# Side-chain substitutions in a nanobody against a PAS domain-containing protein

The target was a PAS domain-containing protein from Oceanospirillaceae.

Target sequence: MTQFEDFEALIGNANVGIHCVDKNGYIIYANAQELETLGYQRDEYIGHHVSEFEVEEGSLQQLMFLLNSMSTLENYPYKVKGKNGIKHIVFHSSIYQKEGEFVHTRCFGNEVDPAIFEVYQRLLAQ

Starting nanobody, numbered sequentially like the target: DVQLQESGGGSVQAGGSLTLSCTASGLIARYSLLGWYRQAPGKERELIATITYDGDAIYKDSVQGRFIITRDNTGDNTKSTVTLQMNRLKPEDTAVYYCNTYNLRTFKYTWGQGTRVTVSS

The predicted pose of the binder on its target:
């Protein structure tokens, strides 16, 4: 039976940004698209705390509150500090748990034009 | 599998007006934005206006107050028409204008063929 490619290679070649954040807020994984979108080298992003990339004060706290309360977020607009400026990201995020304990997040994101980002913000507020 | 058909481009003197039109067929209307981008020579394509199914419009600052985007949907959601009324045109508005759809749930963009607008001083 033919097996499909290694799972990590499959995720690493996705045209969507993917990253994972551990229970302490540290980025433990990012695929190539995530790094390219934000403009970081691996050592500038992986191993760093997510608060280093917060743009609007309180936005990370609100994101963390919602994700922990609902376990998933869909089409969630979030600004991220990229190497060369603010990036407008719309993402889906979920929590991976093992034996009932939080292990890390799974975040999948796409950069959008600022005007499209505003549409997502208006839809979220409804 | 959205098909876009654009019309309305052309040449006009500064201060004049033009109306662009685009028909989108095969659209999932409630979750798709319709909009207009433009690309001037040597520049990147930029979003100038977008509009939701329910008529909520968002504009680039440089066209706010001069351009008006409107959307008309069929009741069966198989066709939408988006119109861009461009008033008080300036030479810097010279560009190829692209009709566009964007699906808010799949993140998929589709593009029209483009229509040229030339504004002479």
């Amino acid at each position: 039976m033919t097996q499909f490619e290694d799972f990590e290679a499959l995720i690493g070649n996705a045209n969507v940004g993917i990253h994972c954040v551990d229970k302490n807020g540290y980025i433990i994984y990012a695929n190539a698209q995530e790094l390219e979108t934000l403009g970081y080298q691996r050592d500038e992003y992986i191993g760093h705390h997510v608060s280093e990339f917060e743009v609007e004060e309180g936005s990370l706290q609100q994101l963390m509150f919602l994700l922990n309360s609902m376990s998933t977020l869909e089409n969630y607009p979030y600004k991220v500090k990229g190497k060369n400026g603010i990036k407008h990201i719309v993402f889906h995020s979920s929590i991976y748990q093992k034996e009932g304990e939080f292990v890390h997040t799974r975040c999948f994101g796409n950069e959008v034009d600022p005007a499209i980002f505003e549409v997502y913000q208006r839809l979220l507020a409804q | 599998d959205v098909q876009l058909q654009e019309s309305g481009g052309g040449s006009v003197q500064a201060g004049g007006s033009l109306t662009l039109s685009c028909t989108a067929s095969g659209l999932i209307a409630r979750y798709s934005l319709l909009g207009w981008y433009r690309q001037a020579p040597g520049k990147e394509r930029e979003l100038i206006a977008t509009i939701t199914y329910d008529g909520d419009a968002i504009y680039k600052d440089s066209v706010q107050g001069r351009f008006i985007i409107t959307r008309d949907n069929t009741g069966d959601n198989t066709k939408s028409t988006v119109t861009l009324q461009m008033n008080r045109l300036k030479p810097e508005d010279t560009a190829v204008y692209y009709c566009n759809t964007y699906n808010l749930r799949t993140f998929k963009y589709t593009w029209g063929q483009g229509t040229r607008v030339t504004v002479s001083s």

All structures and outcomes here are model predictions, and none was tested experimentally.

## CDR2 and the target's C-terminal helix

The first variant was T52S in the nanobody's CDR2, where threonine only grazed target V119. Benchmarked against the starting design, it ranked far lower for predicted binding. The model could not place it reliably on the target. Threonine's methyl group may have helped shape the loop, but so faint a contact did not explain so large a drop.

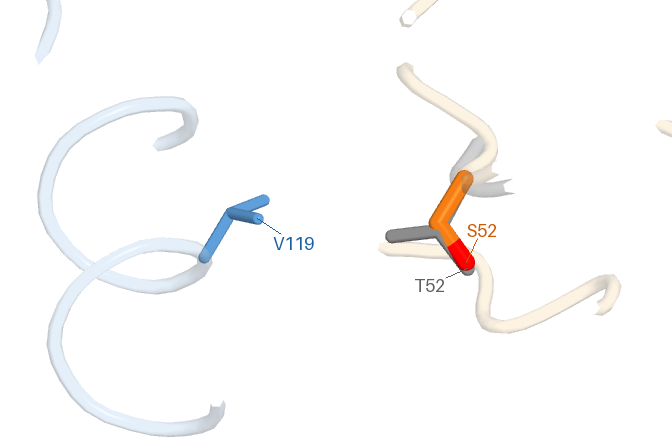
T52S near target V119, overlaid on the earlier design's pose, with the old side chain gray, the new one orange and target residues blue. In every panel, a dashed line is a polar contact in that particular model; the discussion ignores those that don't recur across predictions.

D56E lengthened an acidic CDR2 side chain that lay just within reach of target R122. With this substitution, the target was expected to be held more weakly. No dependable complex emerged. Since the charge was unchanged, aspartate's shorter reach or its influence on the loop may have mattered.

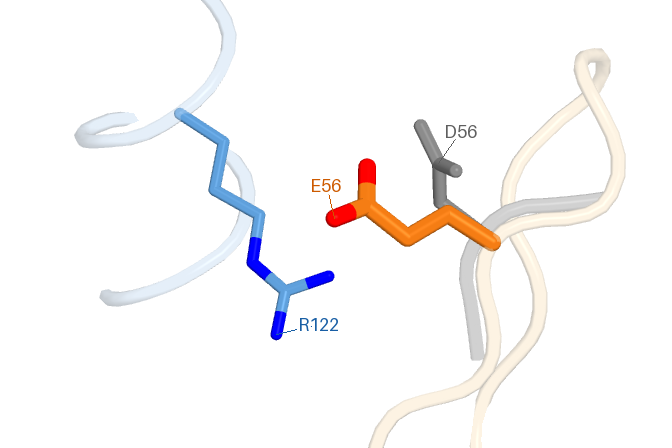
D56E beside target R122, overlaid on the earlier design's pose.

I58E replaced a CDR2 isoleucine that rested against A115, E118, V119 and R122 on the target helix. When modeled, it appeared to impair binding severely. Its position on the target was uncertain. Glutamate might in principle pair with R122, but it probably gave up nonpolar contact while bringing a negative charge close to E118.

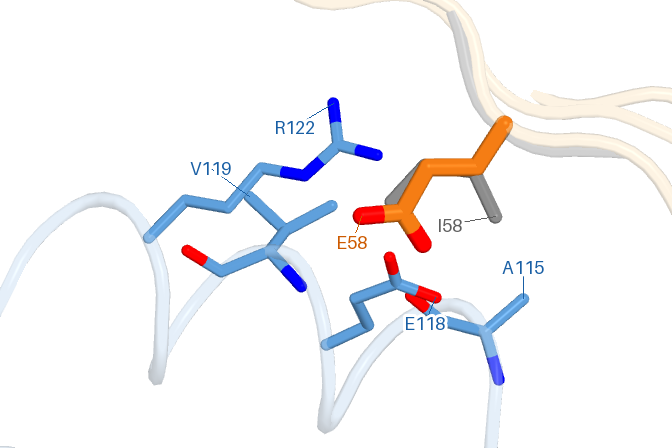
I58E with target A115, E118, V119 and R122, overlaid on the earlier design's pose.

I58Y put an aromatic ring in place of the same isoleucine, facing the same helix residues. The prediction was that it strongly disfavored complex formation. There was no trustworthy arrangement to inspect, though a long, flat ring may have fitted less well than a compact, branched side chain.

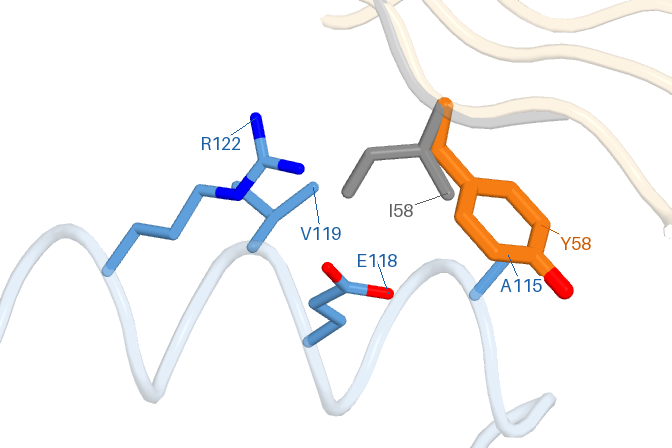
I58Y with target A115, E118, V119 and R122, overlaid on the earlier design's pose.

T50S trimmed a CDR2 threonine that made marginal contact with target A115 and V119. Compared with the starting design, still the current lead, this variant ranked far lower for predicted binding. It could not be positioned with confidence. Losing a methyl group plausibly left too little nonpolar surface opposite a hydrophobic patch.

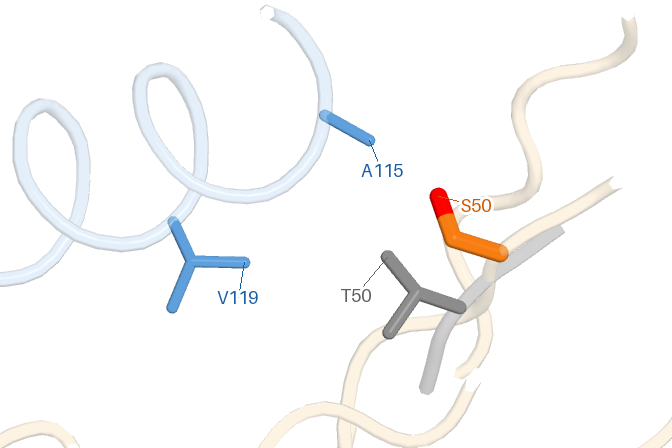
T50S with target A115 and V119.

I58Q offered a neutral amide in place of the isoleucine lying along target A115, E118, V119 and R122. The model suggested that adopting it would greatly loosen the hold on the target. Again the complex was poorly defined. Because glutamine is uncharged, repulsion was unlikely to be the whole story at position 58, and isoleucine's shape and hydrophobicity probably counted.

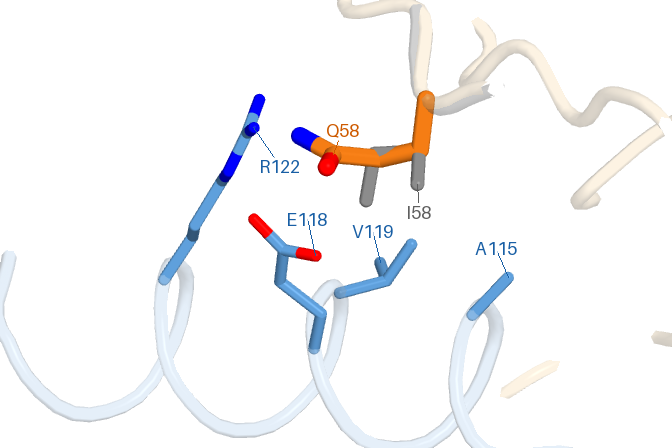
I58Q with target A115, E118, V119 and R122, overlaid on the earlier design's pose.

T50E swapped the threonine at the edge of target A115 and V119 for a longer, charged residue. In the model, it appeared to weaken binding sharply. No reliable binding geometry was found. A carboxylate is costly to strip of water, and these nonpolar neighbors presumably offered nothing in return.

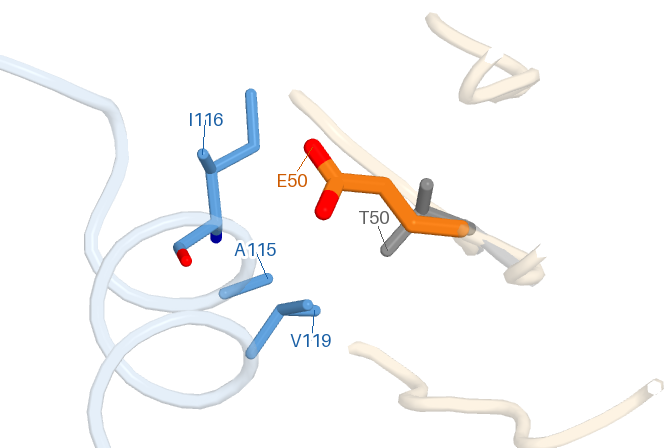
T50E with target A115, I116 and V119, overlaid on the earlier design's pose.

T50L replaced that same threonine, with its light touch on target A115 and V119, with leucine. This likely favored complex formation, according to the model, and the variant became the current lead. L50 settled against target A115 and I116, while nanobody I58 lost its contact with V119. Taken with the serine and glutamate results, this suggested that the site rewarded added bulk provided it was nonpolar.

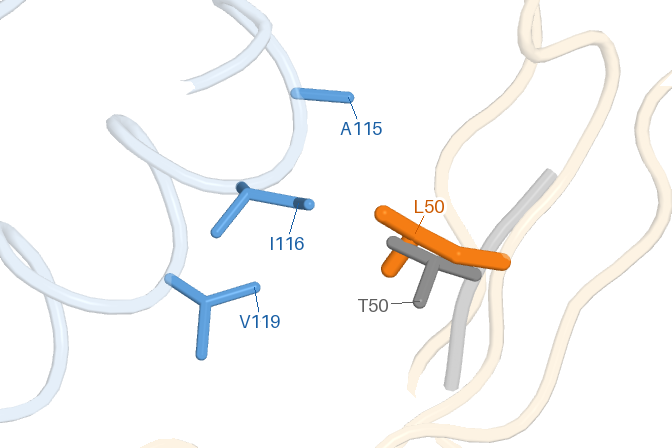
T50L with target A115, I116 and V119.

## CDR3 and the helix around I116 and Y120

Y102F, made on the T50L lead, removed the hydroxyl from a CDR3 tyrosine that lay against target I116 and Y120 and hydrogen-bonded to Y120. Benchmarked against the current lead, it ranked higher for predicted binding and was carried forward. F102 kept both packing partners without the hydrogen bond, and nanobody F107 gained a contact with target V112. The ring seems to have been the useful part. A partly buried hydroxyl can cost more in lost hydration than its hydrogen bond repays, and removing it may also have let the loop sit closer.

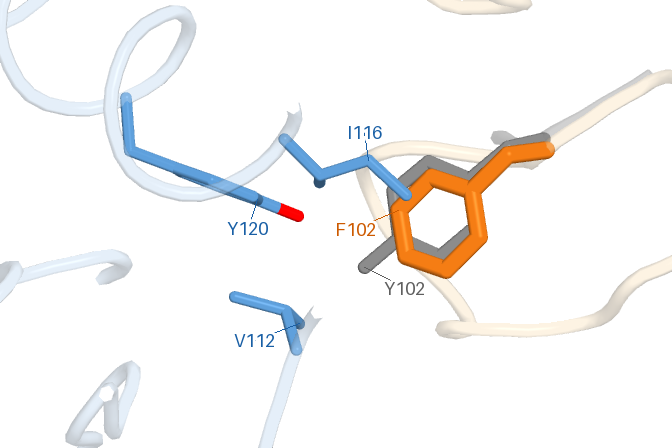
Y102F with target V112, I116 and Y120.

L104Y enlarged a CDR3 leucine that contacted target V119 and Y120 and hydrogen-bonded to Y120 through its backbone. With tyrosine there, the target was predicted to be held far more weakly. The model settled on no convincing complex. Although any residue supplies a backbone, a rigid ring may have pushed it out of hydrogen-bonding position.

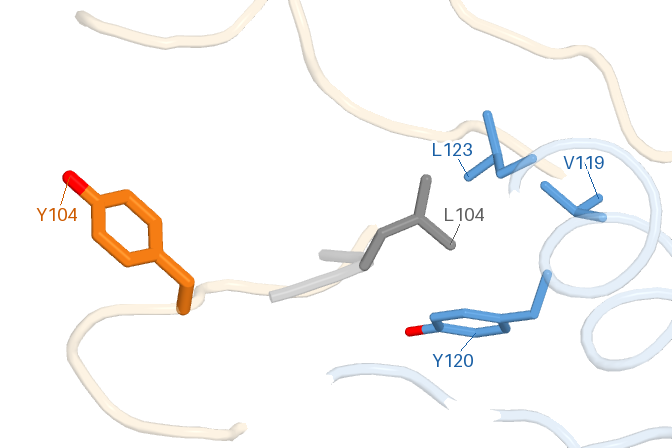
L104Y with target V119, Y120 and L123, overlaid on the earlier design's pose.

L104H placed a smaller, more polar ring at that position, where leucine had met target V119 and Y120. As modeled, it appeared to impair binding heavily. Its placement was also unreliable. Both replacements were flat and carried polar atoms, so either shape or polarity could have made them poor stand-ins for leucine.

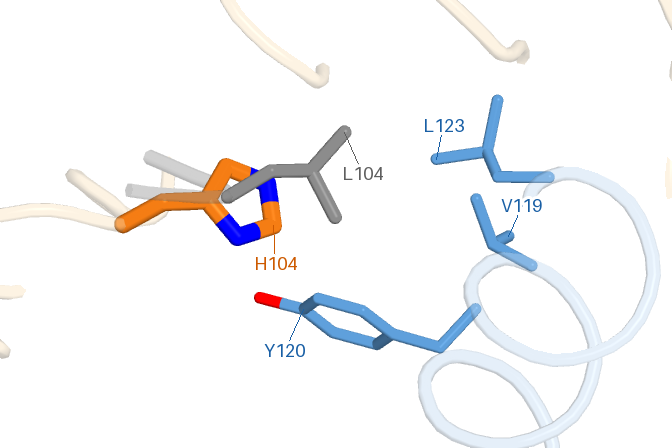
L104H with target V119, Y120 and L123, overlaid on the earlier design's pose.

Y109H changed a CDR3 tyrosine that leaned on target I116. The substitution was predicted to favor complex formation, and it joined T50L and Y102F in the current lead. H109 only brushed I116, so the contacts did not account for the gain. One possibility was that the smaller ring eased crowding at the edge of the interface.

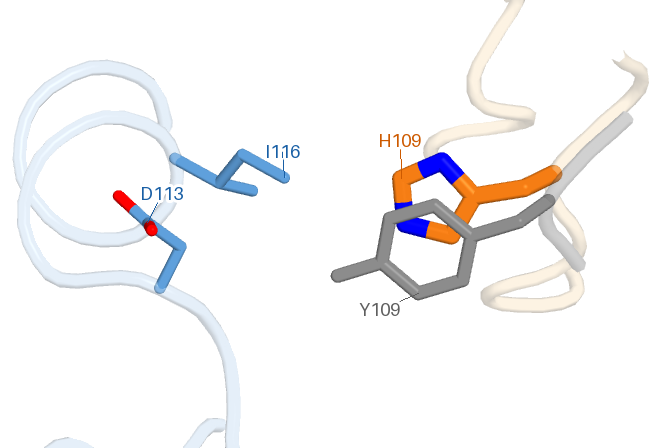
Y109H with target D113 and I116.

## CDR1, CDR2 and CDR3 across the helix and neighboring strands

L33D put a short acidic side chain in CDR1, where leucine sat against target I116 and V119. Set against the current lead, the variant ranked far lower for predicted binding. No credible bound structure resulted. The likely problem was a charge facing two aliphatic side chains that could not compensate for it.

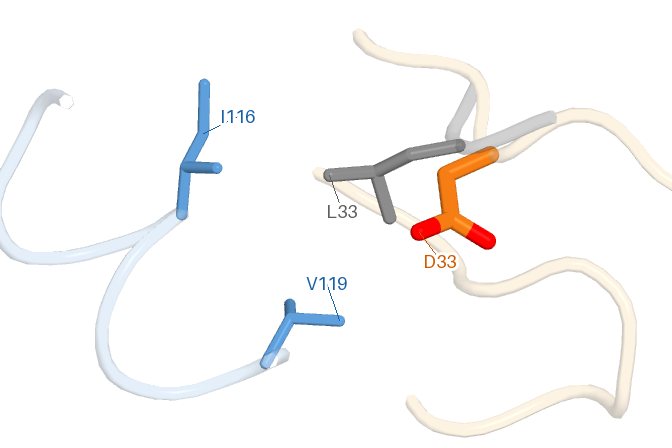
L33D with target I116 and V119, overlaid on the earlier design's pose.

F107S removed a CDR3 ring that spanned target V90 and N110 in the strands, V112 in a loop and Y120 in the helix. Had it been adopted, the predicted hold on the target would have been much weaker. The model could not locate the nanobody with any certainty. Serine was presumably too small and polar to bridge those surfaces.

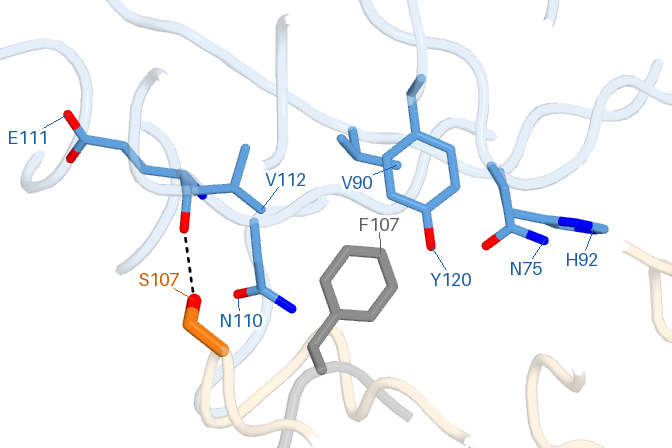
F107S with target N75, V90, H92, N110, E111, V112 and Y120.

I58Y was then tried on the lead carrying T50L, Y102F and Y109H, in which the CDR2 isoleucine contacted target E118 and R122. Modeled in this setting, it appeared to impair binding, though less drastically than before. This time there was a structure to read: Y58 lay against E118 and V119 and hydrogen-bonded to R122. The contacts alone did not explain the loss, but isoleucine's compact shape was apparently the better fit in both backgrounds.

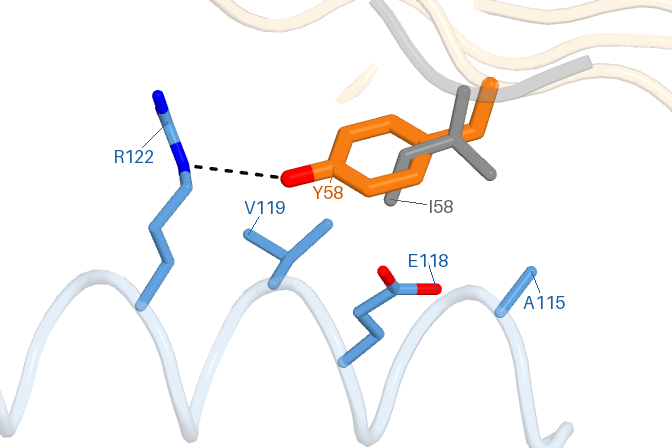
I58Y with target A115, E118, V119 and R122.

L33E exchanged the CDR1 leucine on target I116 and V119 for glutamate, one methylene longer than aspartate. By the model's estimate, it strongly disfavored complex formation. The bound arrangement remained unresolved. The similar result with both acids pointed to charge or lost hydrophobic contact more than to length.

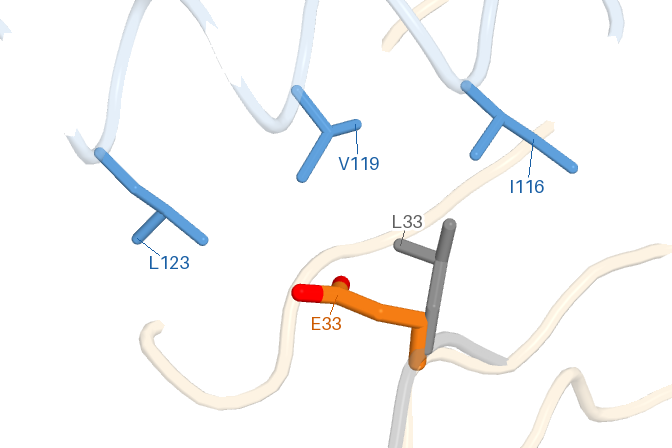
L33E with target I116, V119 and L123, overlaid on the earlier design's pose.

F107H kept a ring but made it polar, at the CDR3 position touching target V90, N110, V112 and Y120. Benchmarked against the current lead, it ranked lower for predicted binding. H107 hydrogen-bonded to target N75, N110 and Y120 and stayed against V90 and N110, but no longer packed against V112 or Y120. The new polar bonds apparently did not repay the lost nonpolar contact. The drop was milder than with serine, consistent with a ring retaining part of the fit.

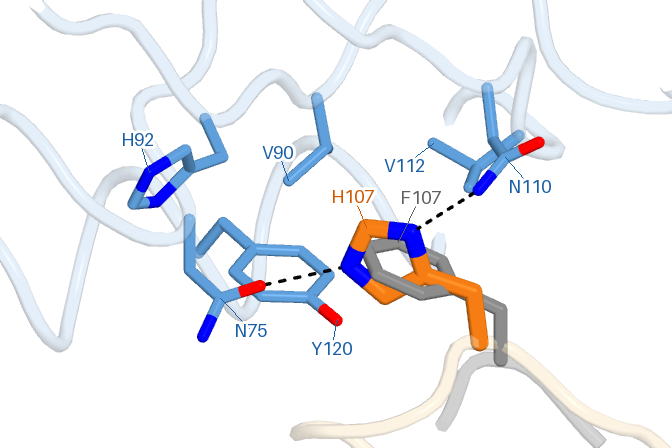
F107H with target N75, V90, H92, N110, V112 and Y120.

## The interface as a whole

The best design overall carried T50L, Y102F and Y109H. It ranked far above the starting nanobody for predicted binding, and its modeled interface was moderately confident.

Final sequence: DVQLQESGGGSVQAGGSLTLSCTASGLIARYSLLGWYRQAPGKERELIALITYDGDAIYKDSVQGRFIITRDNTGDNTKSTVTLQMNRLKPEDTAVYYCNTFNLRTFKHTWGQGTRVTVSS

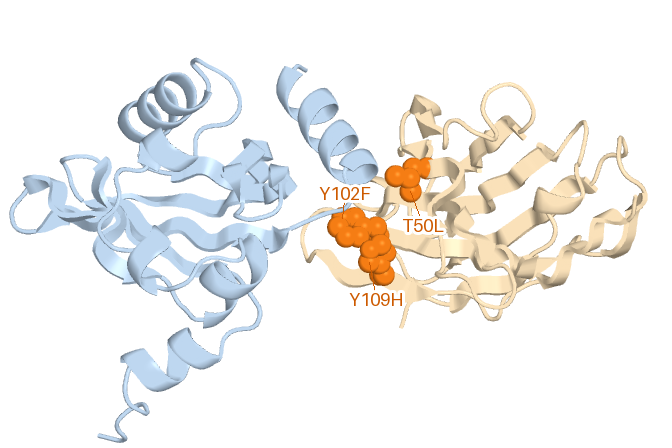
The whole final complex, with the target pale blue, the nanobody pale orange and side chains that differ from the start as orange spheres.

The predictions favored nonpolar coverage of the target helix at A115, I116, V119 and Y120. On the nanobody, that meant leucines at 33, 50 and 104 and phenylalanine at 102, with L104 also making a backbone hydrogen bond to target Y120. Framework L47 contacted target A115 but was never varied. Nanobody position 58 did best with isoleucine, even beside the target's charged E118 and R122, and position 107 with a phenylalanine linking the helix to V90, N110 and V112. Histidine was preferred to tyrosine at 109, for reasons that stayed unclear.

The predictions argued against acids at nanobody positions 33, 50 and 58, glutamine or tyrosine at 58, polar rings at 104 and 107, and serine at 50 or 107. Even conservative changes to the lightly contacting T52 and D56 were disfavored. At 58, 102 and 107, the model preferred a well-fitting nonpolar side chain to an alternative that made more hydrogen bonds.